Nanobody replacements at the surface of a CARD domain-containing protein

The target is a CARD domain-containing protein from the nematode class Chromadorea, and the sequence here may be just one domain of it. The nanobody's site is mostly helical, with both hydrophobic and charged side chains.

Target sequence: MMSADSQTLPCSRPLADLRIEQAYHLDQLRSKLTGLDMRDLVPQLVARQVLRSQEMSEVYSKEKREDQVDKLIEILKTKNHWLGPLIDALIRSGQATLAKELLAISRTKNN

Starting nanobody: EVQLVESGGGLVQPGGSLRLSCAASGFTLEIVGMSWVRQAPGKGLEWVATIYIDIDLTDYVDSVKGRFTISRDNAKKSLYLQMNSLRAEDTAVYYCAAEVFDDSGPNGISEYRGQGTLVTVSS

Backbone model:
């Protein structure tokens, strides 16, 4: 059964294709995201309207940082537009190295 | 020395258009992204739009989506903001800004901002 949230978003491309492309980048970064404090990162994603306040609370409800990161990734995989906001949030959280890695793995391949 | 110089501001009627330019020079380090930010009279700075270098990605504040377009000419090292369907609330000084990866900077980032160009939207 589809998530209710995917039914409310207009999209010019199939949502499954968009989510597959985006999910690949998140899985590559999972282990490095567990080194971050979600309280530095998540409010900025709410301010950019990527996460709802309820979703922020769901992330914070996890006691272990690893579980908070897994919950965040789970939520982001349901969104159509998180890449720019995440890069910006990482930079503003003092995580320039991770932002650079995210840019590198997200780079359009040109031959 | 890094320099950002904005131009293209002026007086325009509501519903009109303007194109802002930002000439960038002196960058020797990898640019993360370039942005337009604005400051209305008596107000704080508001982020307007960003273009993220090398991933062909743009993002906008909700109030300008569909009306403003950010773009960059890598050959000329210029940043642009095409502003259509202008409204009185778009009146502000518009600043060009850049963030670069800089291992010697605080948090590995150096930030630069130009002096601004004034946009006035009024009858």
């Amino acid at each position: 059964m589809m998530s209710a949230d995917s039914q409310t978003l207009p999209c010019s491309r199939p949502l499954a294709d968009l989510r597959i492309e985006q999910a690949y980048h998140l899985d590559q970064l999972r282990s490095k995201l567990t080194g971050l404090d979600m309280r530095d990162l998540v409010p900025q994603l709410v301010a950019r309207q990527v996460l709802r306040s309820q979703e922020m609370s769901e992330v914070y409800s996890k006691e272990k940082r690893e579980d908070q990161v897994d919950k965040l990734i789970e939520i982001l995989k349901t969104k159509n537009h998180w890449l720019g906001p995440l890069i910006d949030a990482l930079i503003r959280s003092g995580q320039a190295t991770l932002a650079k890695e995210l840019l590198a793995i997200s780079r359009t391949k040109n031959n | 020395e890094v320099q950002l110089v904005e131009s293209g501001g002026g007086l325009v009627q509501p519903g009109g258009s303007l194109r802002l330019s930002c000439a960038a020079s002196g960058f020797t380090l990898e640019i993360v992204g370039m942005s337009w930010v604005r400051q209305a009279p008596g107000k704080g700075l508001e982020w307007v739009a960003t273009i993220y270098i090398d991933i062909d990605l743009t993002d906008y504040v909700d109030s300008v989506k569909g009306r403003f377009t950010i773009s960059r000419d890598n050959a000329k090292k210029s940043l642009y903001l095409q502003m259509n369907s202008l409204r009185a609330e778009d009146t502000a000084v518009y600043y060009c800004a850049a963030e670069v990866f800089d291992d010697s900077g605080p948090n590995g980032i150096s930030e630069y901002r130009g002096q601004g160009t004034l946009v006035t939207v009024s009858s």

Numbering is sequential along each chain and follows no antibody scheme. The site includes the target's L83, G84, I87, I91, A96 and L103, along with its charged R48, D88, K100 and R107. Every structure, and every verdict on binding, comes from calculation rather than measurement.

1. What comes of replacing Y with N at position 52 and L with V at position 57? In the binder's CDR2, Y52 lies against target G84 and I87 and hydrogen bonds to the G84 backbone, while L57 rests on target L83. The pair is computed to be strongly unfavorable, and no reliable pose emerges. The shorter side chains may fail to reach the helix, though neither can be blamed alone.

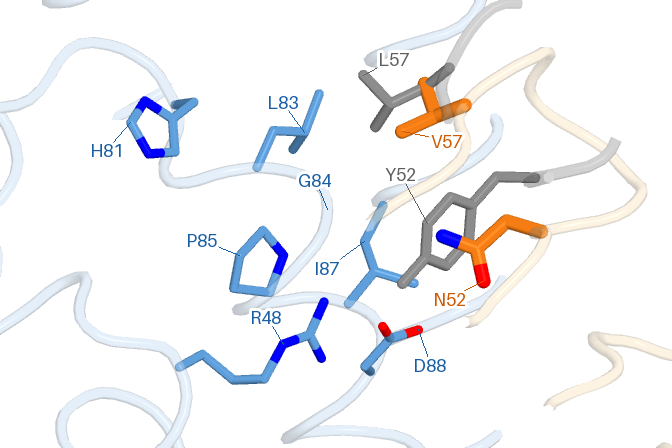
Y to N at position 52 and L to V at position 57 near target L83, G84 and I87, with old side chains gray, new ones orange and target residues blue. Dashes in these pictures mark polar contacts in a single prediction; the text counts only contacts that most of the models share.

2. How does N to V at position 107 fare? This CDR3 asparagine sits against G94 in a target loop. The calculation disfavors the replacement and cannot place the binder with confidence. Valine, branched close to the backbone, may fit this spot poorly.

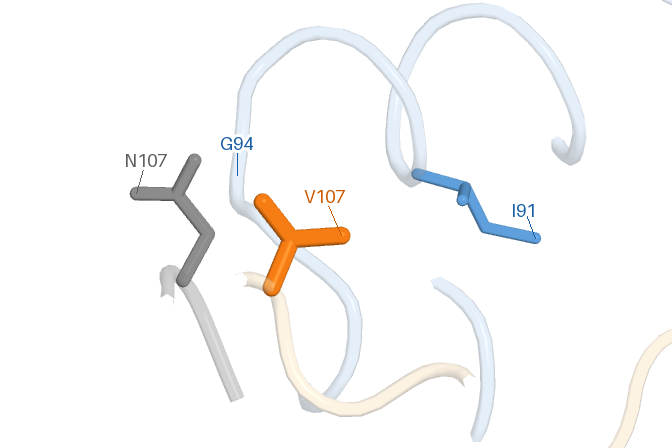
N to V at position 107, with target I91 and G94.

3. What if V to F at position 32 comes with Y to K at position 52? V32 in CDR1 touches target I91, and binder Y52 meets target G84 and I87. The design is expected to be a weaker binder than the start, and its pose is uncertain. Added bulk at 32 or a charge in place of the ring at 52 could be responsible.

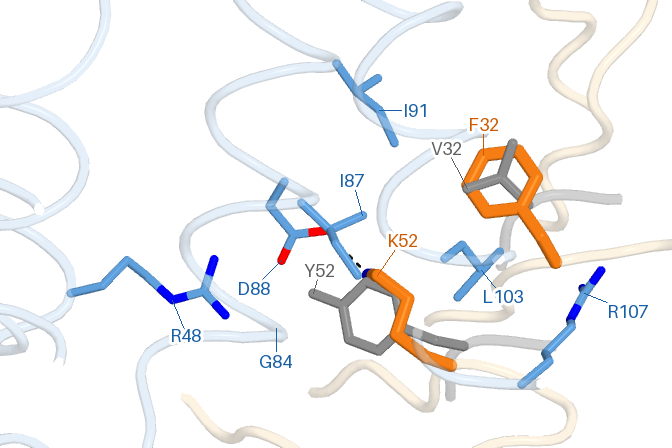
V to F at position 32 and Y to K at position 52, with target G84, I87, D88 and I91.

4. And Y to F at position 52 with N to D at position 107? The tyrosine contacts target I87 and hydrogen bonds to the G84 backbone, and the asparagine touches target G94. Together the replacements are predicted to be deleterious, with no dependable pose. The missing hydroxyl or the new negative charge may be the cost.

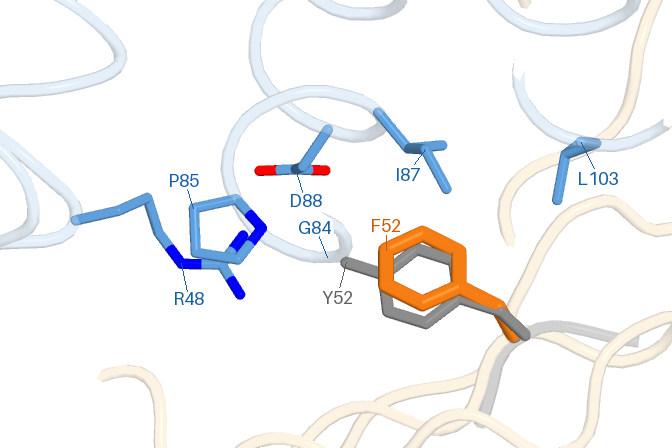
Y to F at position 52, with target R48, G84, I87 and D88.

5. What does D to P at position 59 do? D59 in CDR2 forms a salt bridge with target R48. The replacement is predicted to be neutral, so the start remains the best design so far. Proline makes no lasting target contact and the binder adopts a different pose, which may offset the lost bridge.

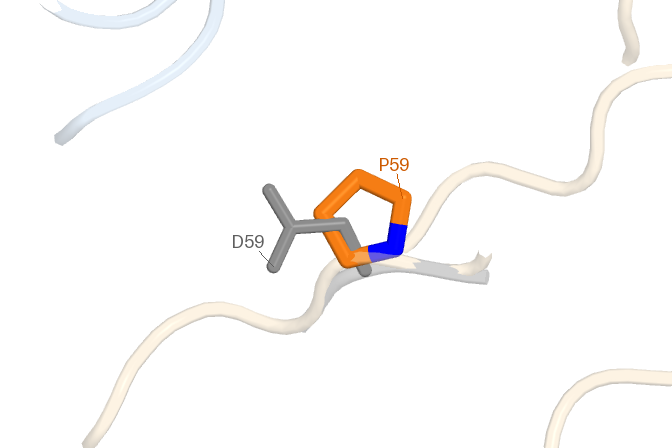
D to P at position 59, with the old binder laid onto the new pose and no target residue near enough to draw.

6. What follows from D to Q at position 54? This CDR2 aspartate lies against target R107. The calculation favors the replacement, and it is carried forward. Glutamine keeps the contact and adds a hydrogen bond to R107, perhaps because its longer side chain brings a polar group into better reach.

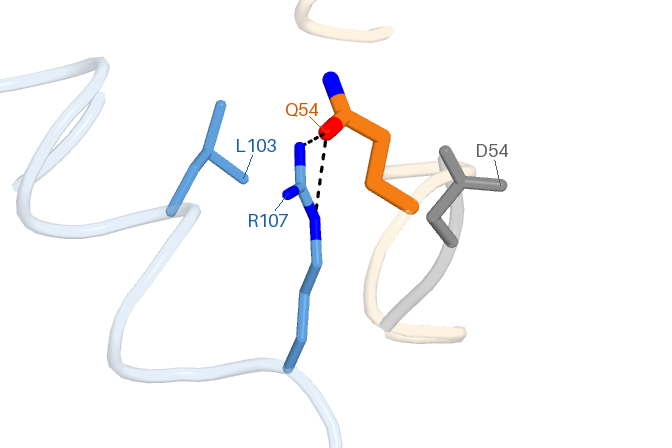
D to Q at position 54 beside target L103 and R107, with the old binder laid onto the new pose.

7. How does the binder respond to G to I at position 108? The CDR3 glycine only grazes target A96. Against the best design so far, the replacement is computed to be highly unfavorable, and no trustworthy pose results. The loop may need glycine's backbone freedom, or may lack room for a side chain.

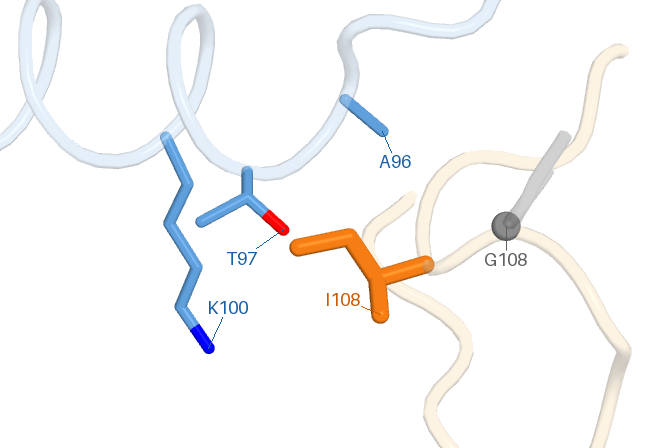
G to I at position 108, with target A96, T97 and K100.

8. What about Q to S at position 54? The glutamine leans on target R107 and hydrogen bonds to it. A much weaker binder is expected, and its placement is unclear. Serine can also form hydrogen bonds but is probably too short to make this one.

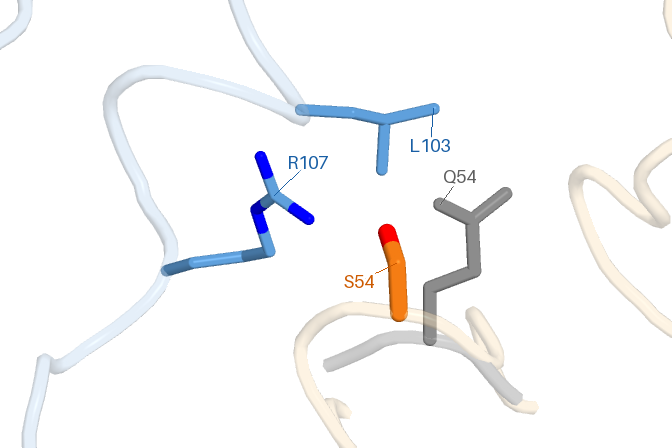
Q to S at position 54, with target L103 and R107.

9. How does N to V at position 107 behave now that the binder carries Q54? The asparagine still touches target G94. The calculation strongly disfavors the replacement, again without a settled pose. Seeing a loss in both backgrounds suggests that valine itself is a poor match here.

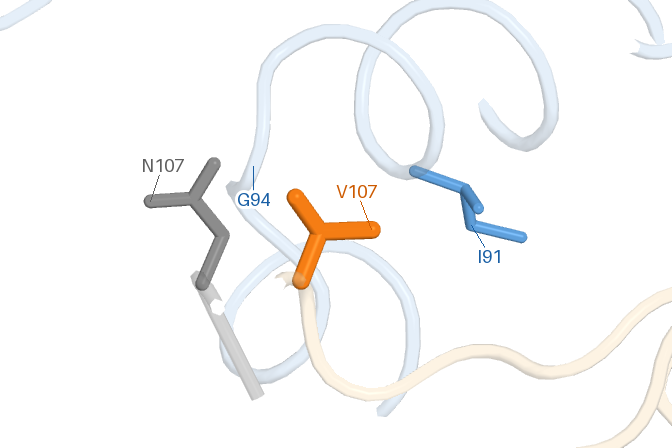
N to V at position 107, near target I91 and G94.

10. What does V to F at position 32 do alone? The valine rests on target I91. The replacement is predicted to be deleterious. The ring reaches target I87 and L103 as well as I91, but in a different pose. Its bulk may push the binder out of a better arrangement, so wider contact need not mean a better fit.

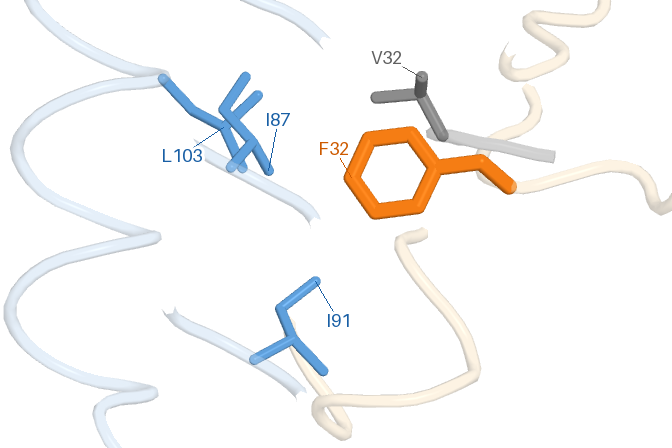
V to F at position 32 among target I87, I91 and L103, with the old binder laid onto the new pose.

11. What is the effect of I to Q at position 55? This CDR2 isoleucine nestles among target L83, L103, S106 and R107. The design is expected to be a far weaker binder, and no convincing pose is found. A polar amide is probably a poor partner for the leucines.

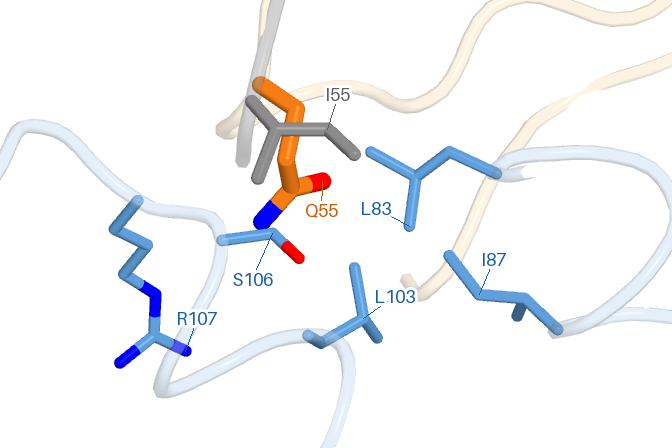
I to Q at position 55 near target L83, L103, S106 and R107, with the variant laid onto the earlier design's pose.

12. How does I to V at position 109 compare? The CDR3 isoleucine contacts target I91 and A96. The replacement is computed to be favorable and joins Q54 in the best design so far. Valine keeps only the I91 contact, and binder Y52 loses its hold on target I87. These contacts do not explain the gain.

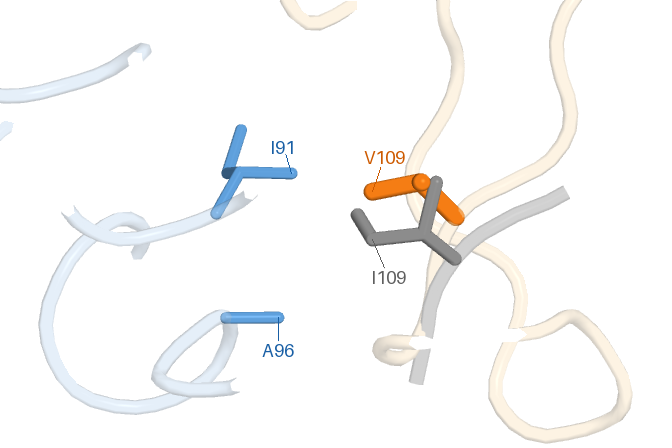
I to V at position 109, with target I91 and A96.

13. What happens with I to R at position 55? The isoleucine now touches target L83, L103 and S106. The calculation heavily disfavors the replacement. Arginine lies against S106 and hydrogen bonds to its backbone but leaves the leucines. The pose shifts, and binder Y52 regains target I87 while losing a hydrogen bond to target R48. The new polar contact apparently cannot repay the lost hydrophobic packing.

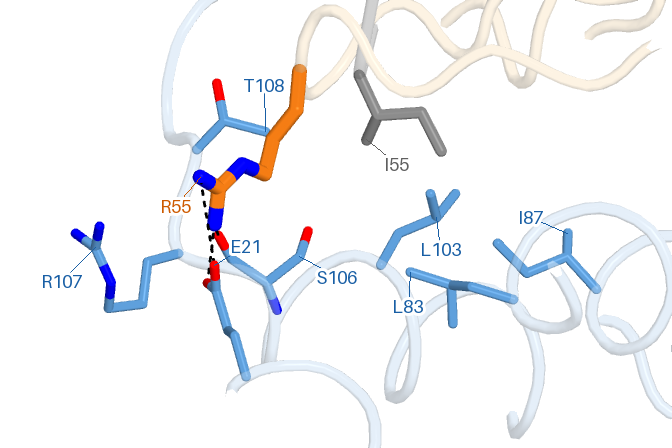
I to R at position 55, with target L83, L103, S106 and R107.

14. What of E to D at position 30 together with Q to E at position 54? In the best design so far, E30 in CDR1 just brushes target K100 and L103, while binder Q54 meets target L103 and R107. The pair is predicted to be highly deleterious. The binder's D30 has no stable contact, although its E54 stays against R107 and forms a salt bridge with it. A new charge pair thus guarantees no gain, and either replacement could account for the loss.

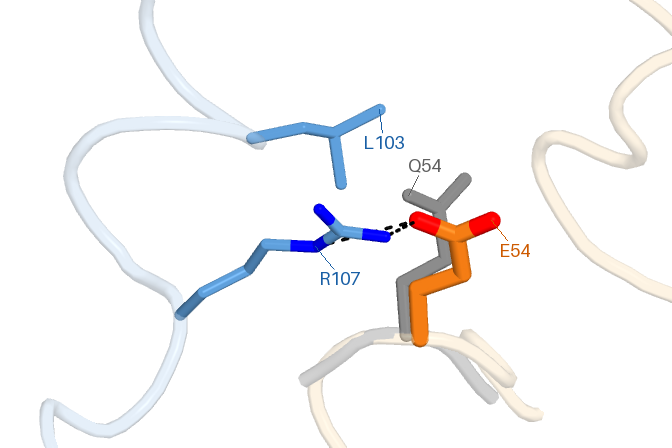
Q to E at position 54, with target L103 and R107.

15. Does F to Y at position 101 make a difference? The CDR3 ring lies across target A96, A99, K100 and L103. The replacement is computed to be very unfavorable and leaves the pose in doubt. Tyrosine adds only a hydroxyl, which may find neither room nor a partner on this largely nonpolar patch.

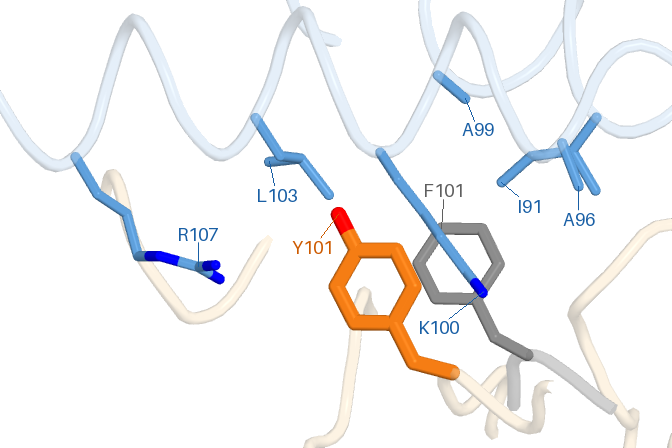
F to Y at position 101, with target A96, A99, K100 and L103.

16. Where does I to F at position 55 lead? The isoleucine sits against target L83, L103 and S106. This design is expected to be a much weaker binder, with no firm pose. Taken with glutamine and arginine, the result suggests that the position needs isoleucine's compact shape as well as its hydrophobicity.

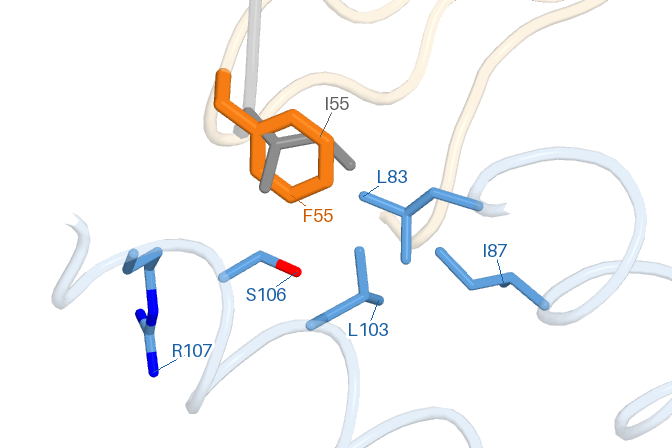
I to F at position 55, with target L83, I87, L103 and S106.

17. What results from G to S at position 33 with E to V at position 99? G33 in CDR1 has no consistent target contact, while E99 in CDR3 touches target I91 and lies close to the like charge of target D88. The pair is predicted to be beneficial, and both replacements are kept. Binder S33 lightly touches D88, V99 makes no steady contact, and Y52 returns to target I87. Relief of charge repulsion is a plausible reason, but the serine's share cannot be separated.

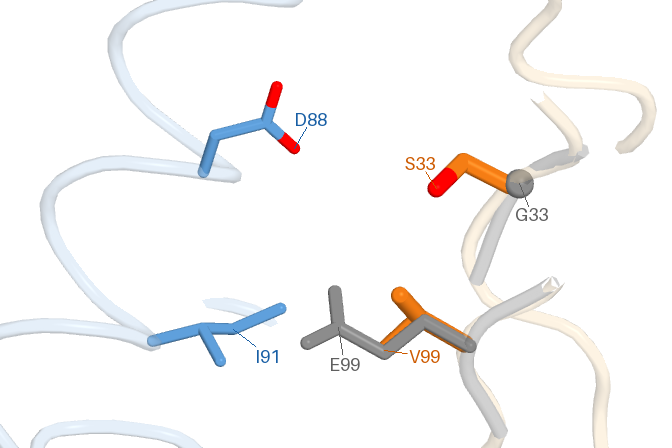
G to S at position 33 and E to V at position 99, with target D88 and I91.

18. How does D to L at position 59 turn out? The aspartate holds its salt bridge with target R48. The replacement is strongly disfavored by the calculation. Leucine settles against target H81 and P85 instead, and binder Y52 parts from target I87. Since proline also removes the bridge yet is neutral in the starting design, the cost may lie partly in how leucine disturbs nearby packing.

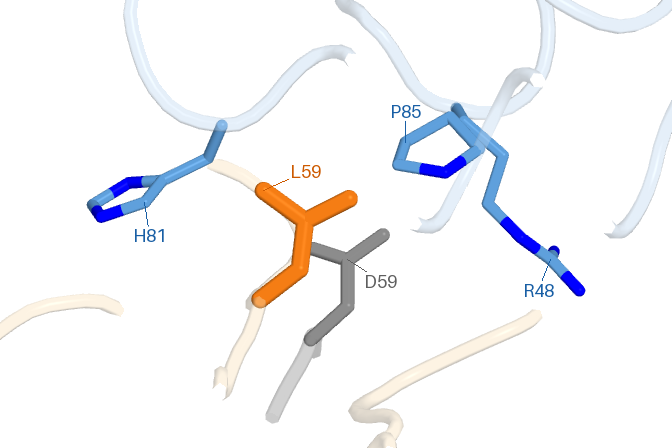
D to L at position 59, with target R48, H81 and P85.

The best design overall is design 17, which carries G to S at position 33, D to Q at position 54, E to V at position 99 and I to V at position 109. It is expected to be a much stronger binder than the start, and its interface is predicted with moderate confidence.

Final nanobody: EVQLVESGGGLVQPGGSLRLSCAASGFTLEIVSMSWVRQAPGKGLEWVATIYIQIDLTDYVDSVKGRFTISRDNAKKSLYLQMNSLRAEDTAVYYCAAVVFDDSGPNGVSEYRGQGTLVTVSS

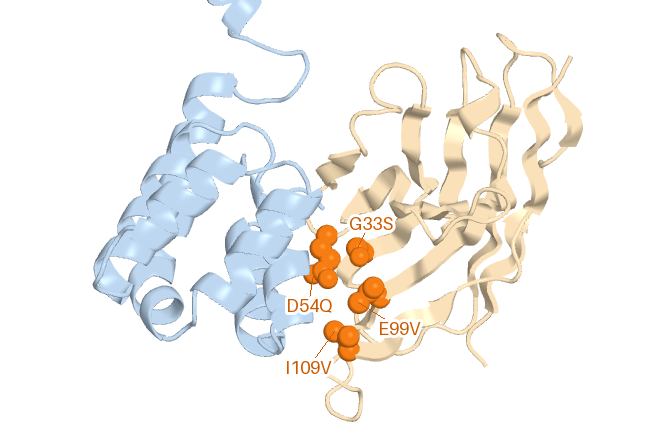
The whole final complex, with the target pale blue, the binder pale orange and the side chains that differ from the start as orange spheres.

The predictions favor a binder that covers the target's hydrophobic surface with closely sized side chains: V32 and V109 on target I91, L57 on target L83, I55 between target L83 and L103, and F101 across target A96, A99, K100 and L103. Around these they favor polar partners. Binder Y52 hydrogen bonds to target R48, D88 and the G84 backbone, binder Q54 hydrogen bonds to target R107, and binder N107 rests on target G94. The final model also has binder E30 forming salt bridges with target K100 and R107, and binder D59 and framework W47 meeting target R48, though E30 is never varied alone and W47 not at all.

Near target D88, the calculation prefers the binder's uncharged S33 and V99, taken as a pair. In the binder it argues against polar or aromatic residues at 55, bulky ones at 32 or 108, serine at 54, leucine at 59, tyrosine at 101 and valine at 107. It also disfavors every design lacking Y52, although each of those carries a second replacement.